The target was a J domain-containing protein from Pseudomonadota.

Target sequence: MLKWLLLLAIVYAAWRFLRPAPKRQRSPLAEARALLGVTHDADEAAIRAAHRRLISEIHPDRGGSPERARQANAARDTLLARLRRD

Starting nanobody (VHH), numbered sequentially along the chain: DVQLVESGGGLVQAGGSLGLSCAASGTISRDGWMGWYRQAPGKQREMVATSLDPDITRYADSAKGRFTISRDNAKNTVYLQMNSLKPEDTAVYYCNYLDFSGSSGYRNYWGQGTQVTVSS

Every structure and binding effect here was computed by a prediction model, not measured.

### Design 1: R58Y and L98H

The binder received R58Y and L98H, and predicted binding fell sharply. Framework Arg58 had sat near the like-charged target Arg62, while Leu98 in CDR3 had rested against target His59 and Pro60. The variant could not be placed reliably, so neither replacement could be singled out.

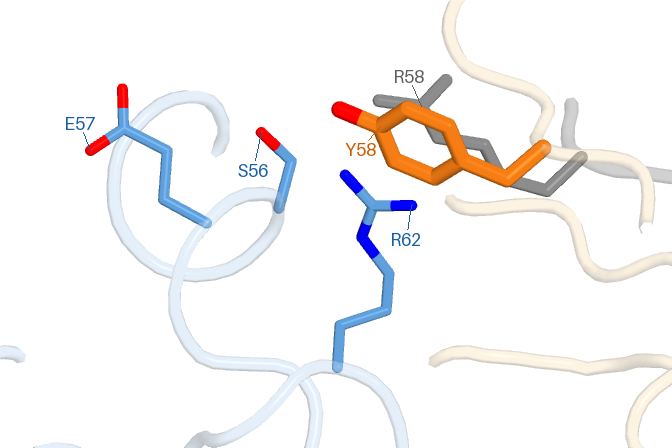
R58Y near target Ser56, Glu57 and Arg62, with the old side chain gray, the new one orange and target residues blue. Here and below, any dashes link polar atoms that lie close in one sampled model; the text follows the consensus of the predictions, so the two can differ.

### Design 2: S104M

Under S104M, modelled binding was essentially unaffected. This CDR3 position traded a backbone hydrogen bond to target Asn73 for a glancing contact with target Arg70, suggesting that the bond was dispensable. The starting nanobody remained the parent sequence.

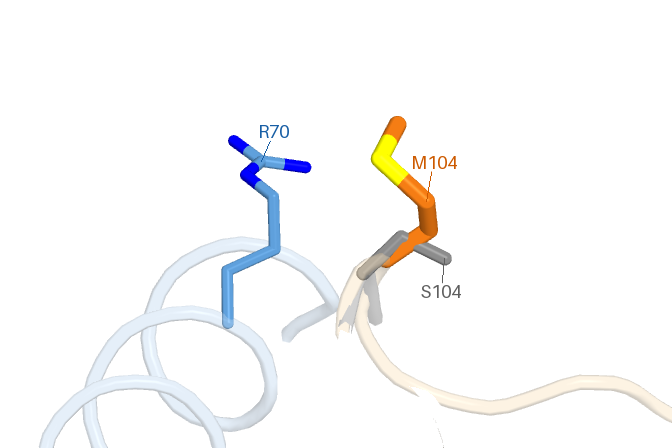
S104M beside target Arg70.

### Design 3: D31S

Given D31S, the design was expected to fall short of the parent sequence. Asp31 in CDR1 had formed salt bridges with target Arg48 and Arg76 and leaned on His51. Serine only grazed target His51, Ile55 and Arg76. A new hydrogen bond from binder Ser103 to target Asp77 apparently could not make up for losing a negative charge between two arginines.

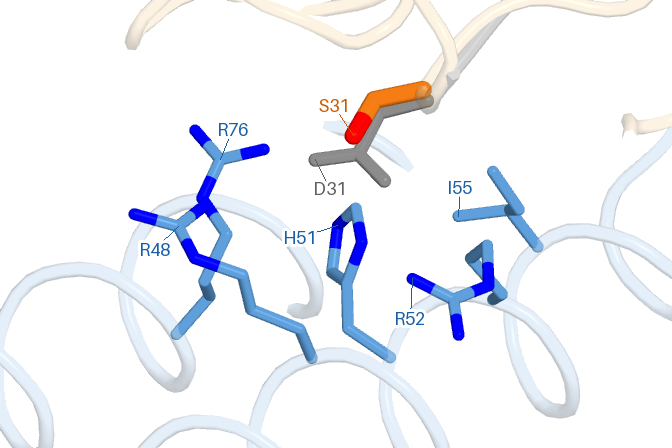
D31S with target Arg48, His51 and Arg76.

### Design 4: L98H and F100Y

For L98H with F100Y, the computed call was much weaker binding. In CDR3, Phe100 had nestled against target Ile55, Ile58 and Ala69, and Leu98 against target His59 and Pro60. No dependable complex emerged, but both replacements put polar groups into largely nonpolar contacts. L98H had now appeared in two large losses, though never alone.

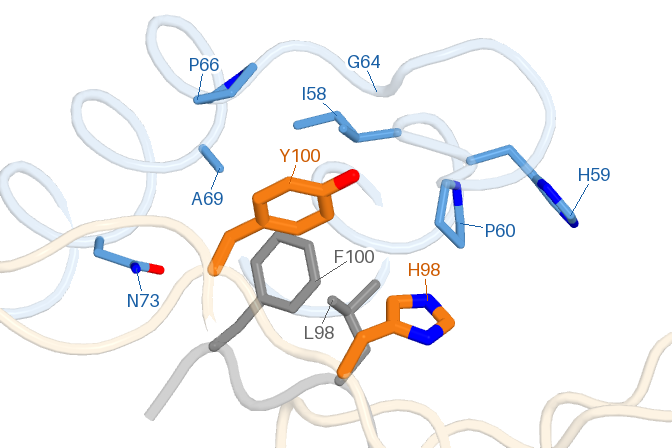
L98H and F100Y with target Ile58, His59, Pro60 and Ala69.

### Design 5: Y106E

With Y106E, the binder was predicted to grip the target far less well. Tyr106 in CDR3 had covered target Pro60, Pro66 and Ala69. The new contacts were uncertain, but aromatic rings stack well on prolines, and a charged glutamate was probably a poor match for that nonpolar patch.

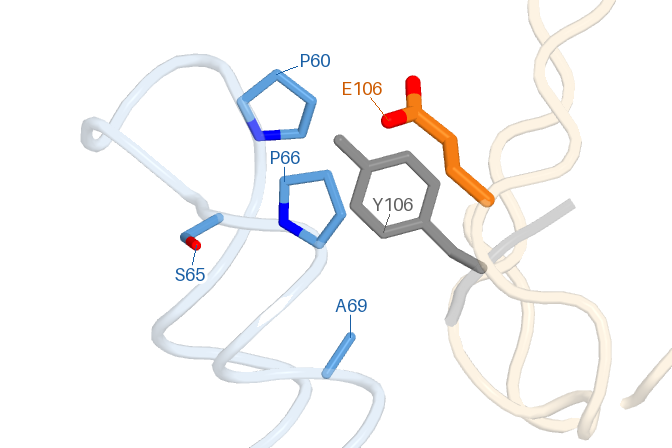
Y106E with target Pro60, Pro66 and Ala69.

### Design 6: R30K and S104G

The R30K and S104G variant was modelled as about as good a binder as the parent sequence, and was not kept. Arg30 in CDR1 had been close to the like-charged target Arg52, which lysine only brushed. Gly104 retained the bond to target Asn73, since a backbone bond needs no side chain. Added contacts elsewhere, including a hydrogen bond from binder Tyr37 to target His59, brought no net benefit.

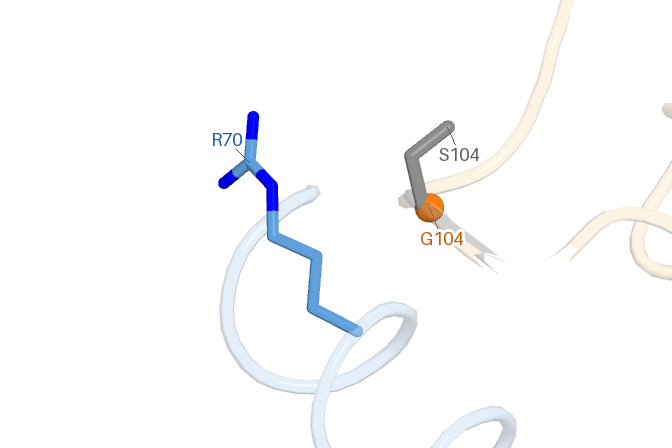
S104G beside target Arg70.

### Design 7: L52Q and S104L

The binder was changed by L52Q and S104L, and predicted binding was impaired. Leu52 in CDR2 had lain against target Arg52, Ile55 and Ser56, and the variant gave no trustworthy pose for comparison. Since binder position 104 had tolerated methionine, the likelier cause was a polar glutamine replacing that leucine.

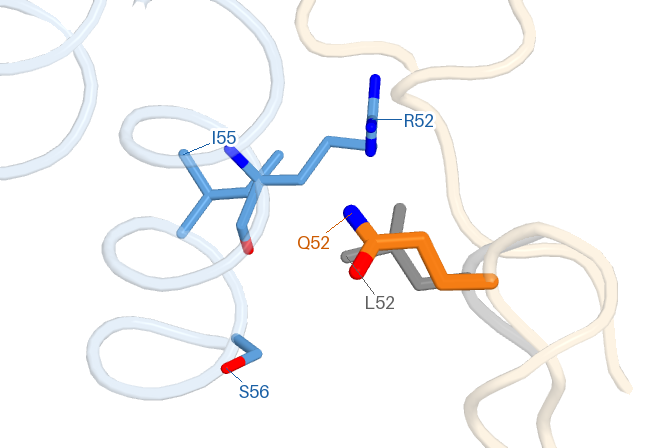
L52Q with target Arg52, Ile55 and Ser56.

### Design 8: D31S and S101G

Under D31S and S101G, computed binding was far worse, and the binder's placement was unresolved. Both original residues had held target Arg76, Asp31 by a salt bridge and CDR3 Ser101 through its backbone. The loss exceeded that of D31S alone, perhaps because glycine loosened the loop.

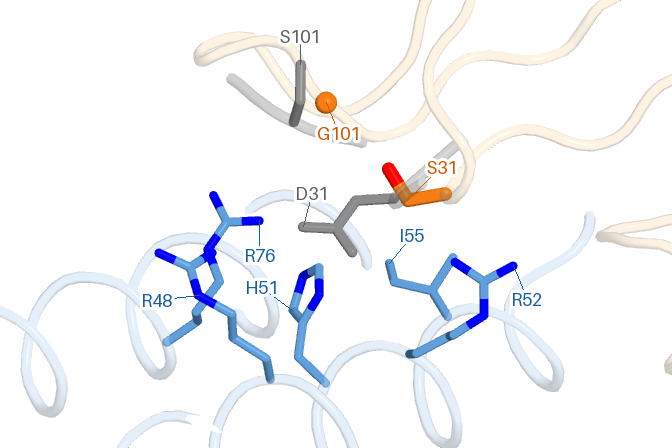
D31S and S101G with target Arg48, His51 and Arg76.

### Design 9: R58S and S104G

Given R58S and S104G, the design was expected to roughly equal the parent sequence, which stayed in place. Ser58 removed a positive charge near target Arg62 and scarcely reached it, while Gly104 kept the backbone bond to target Asn73. The apparent repulsion between the arginines had probably cost little.

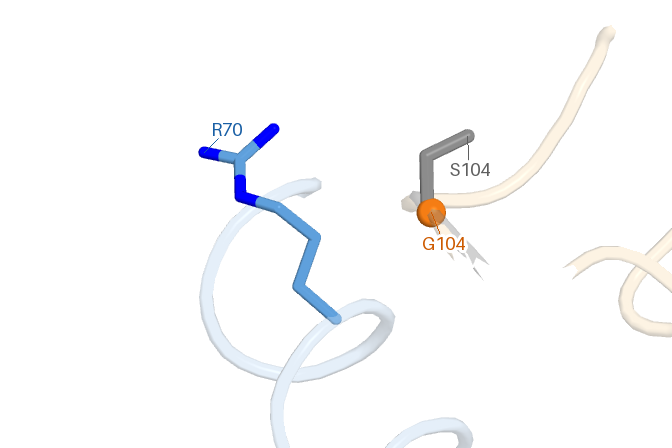
S104G next to target Arg70.

### Design 10: S104N

For S104N, the prediction was about unchanged binding, and the replacement was not retained. Like methionine, asparagine lost the backbone bond to target Asn73 and just skimmed Arg70, further evidence of a permissive position.

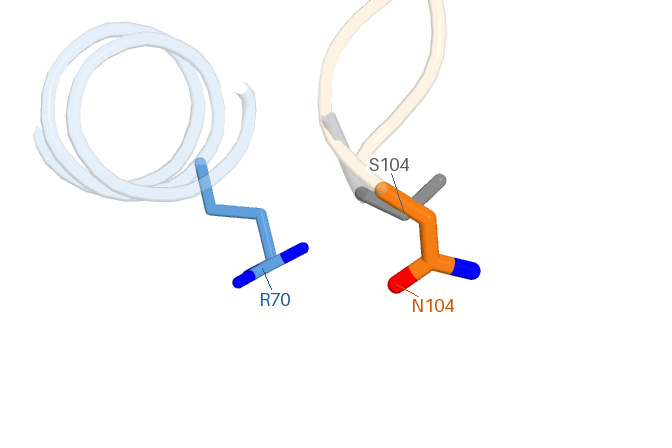
S104N beside target Arg70.

### Design 11: Y106W

With Y106W, the binder was predicted to grip the target better. Tryptophan kept the tyrosine's contacts with target Pro60, Pro66 and Ala69 and extended to Ile58, His59, Gly64 and Ser65. The larger ring system seemed to cover the loop between the target's helices more fully. Binder Trp33 also gained a hydrogen bond to the backbone of target Ile55. This design became the parent sequence.

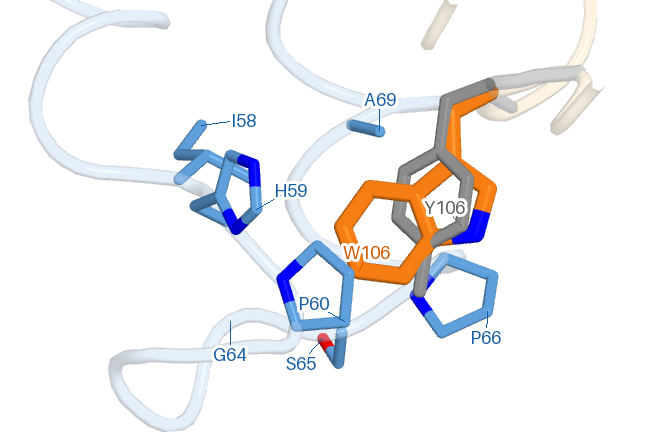
Y106W with target Ile58, His59, Pro60, Pro66 and Ala69.

### Design 12: W33Q and G102D

The W33Q and G102D variant was modelled as a worse binder than the new parent sequence. In CDR1, Trp33 had bonded to target Ile55 and pressed against Ser56 and His59, whereas glutamine made only faint contacts. In CDR3, Asp102 lost the glycine's backbone bonds to target Asn73 and Arg76. Target Asp61 also gave up binder Tyr37 for a salt bridge with binder Arg45. Either replacement could have caused the decline.

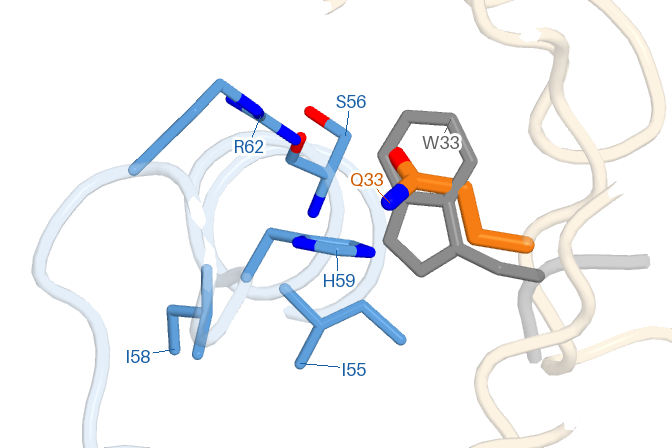
W33Q with target Ile55, Ser56, His59 and Arg62.

### Design 13: R58H and S101Q

R58H and S101Q were introduced, and a large predicted loss of binding followed. In the parent sequence, Arg58 now lay against target Arg62 and hydrogen-bonded to the backbone of target Ser56, while Ser101 bonded through its own backbone to target Arg76. Without a reliable model of the variant, the contacts could not explain the drop.

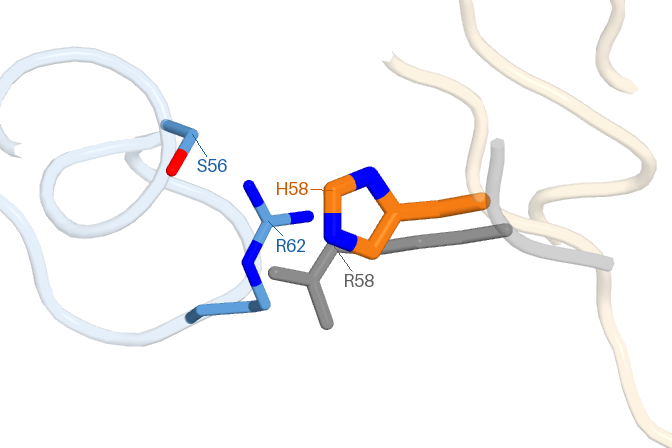
R58H with target Ser56 and Arg62.

### Design 14: F100W and W106Y

Under F100W and W106Y, predicted binding was much worse, with no clear pose. W106Y undid the earlier gain. Tryptophan may also have been too bulky where Phe100 had fitted against target Ile55, Ile58 and Ala69, possibly disturbing its backbone bonds to target Asn73 and Arg76.

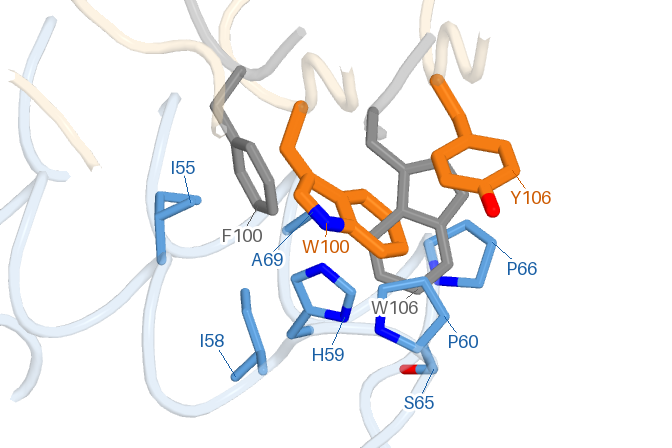
F100W and W106Y with target Ile55, Ile58, Pro60, Pro66 and Ala69.

### Design 15: S104G and G105Y

Given S104G and G105Y, the design was expected to fall far short of the parent sequence. Gly105 in CDR3 had lightly touched target Pro66, Ala69, Arg70 and Asn73. S104G had been tolerated in other pairs, so crowding by the tyrosine was the more plausible cause, though the new arrangement was uncertain.

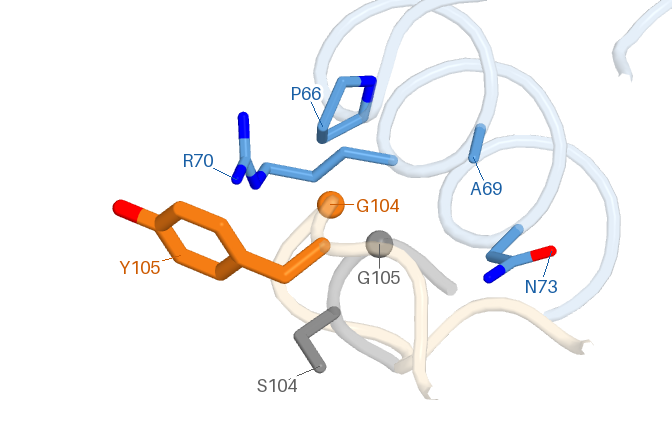
S104G and G105Y laid onto the earlier design's pose, with target Pro66, Ala69, Arg70 and Asn73.

### Design 16: W33Y and P54E

For W33Y with P54E, the computed call was improved binding, and both were kept. Tyr33 preserved the tryptophan's contact with target His59 and its bond to the Ile55 backbone, and added hydrogen bonds to target Ser56 and Arg62. Binder Gly105 gained a backbone bond to target Asn73. In CDR2, Pro54 had grazed target Arg52, whereas Glu54 made no lasting contact, although its charge may have suited this arginine-rich surface. Neither replacement was tested alone.

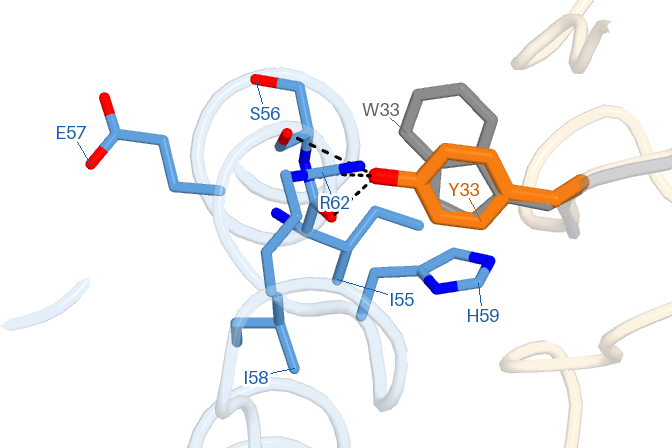
W33Y with target Ile55, Ser56, His59 and Arg62.

### What the predictions favored

The best design carried W33Y, P54E and Y106W. It was predicted to bind far better than the start, with moderate confidence in the interface.

Final sequence: DVQLVESGGGLVQAGGSLGLSCAASGTISRDGYMGWYRQAPGKQREMVATSLDEDITRYADSAKGRFTISRDNAKNTVYLQMNSLKPEDTAVYYCNYLDFSGSSGWRNYWGQGTQVTVSS

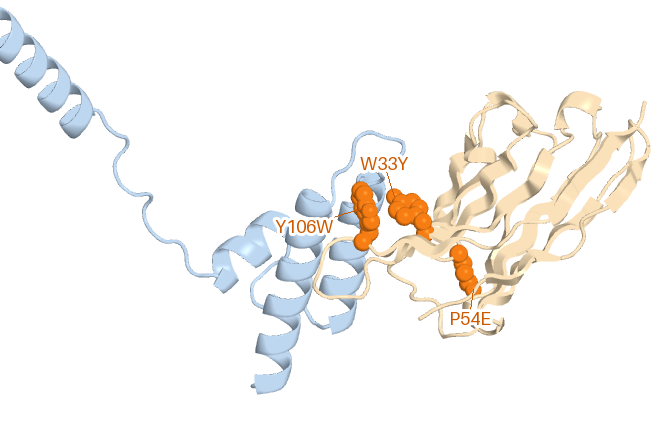
The final complex, with the target pale blue, the binder pale orange and the changed side chains as orange spheres.

The predictions favored a nonpolar CDR3 core: tryptophan at 106 over the target's prolines, with Leu98 and Phe100 retained. The backbone of binder residues 100 to 102 held target Asn73 and Arg76, and an acidic residue at binder position 31 paired with target arginines. Binder Leu52 supplied packing and Tyr37 a hydrogen bond to target Asp61, while Tyr33, an aromatic able to hydrogen-bond, was favored together with Glu54. Binder position 104 accepted varied side chains.

The clearest things to avoid in the binder were losing the charge at 31 and putting an acid at 106. Paired replacements argued more tentatively against polar groups at 52, 98 and 100, extra bulk at 100 and 105, losing the ring at 33, and altering Ser101 or Gly102.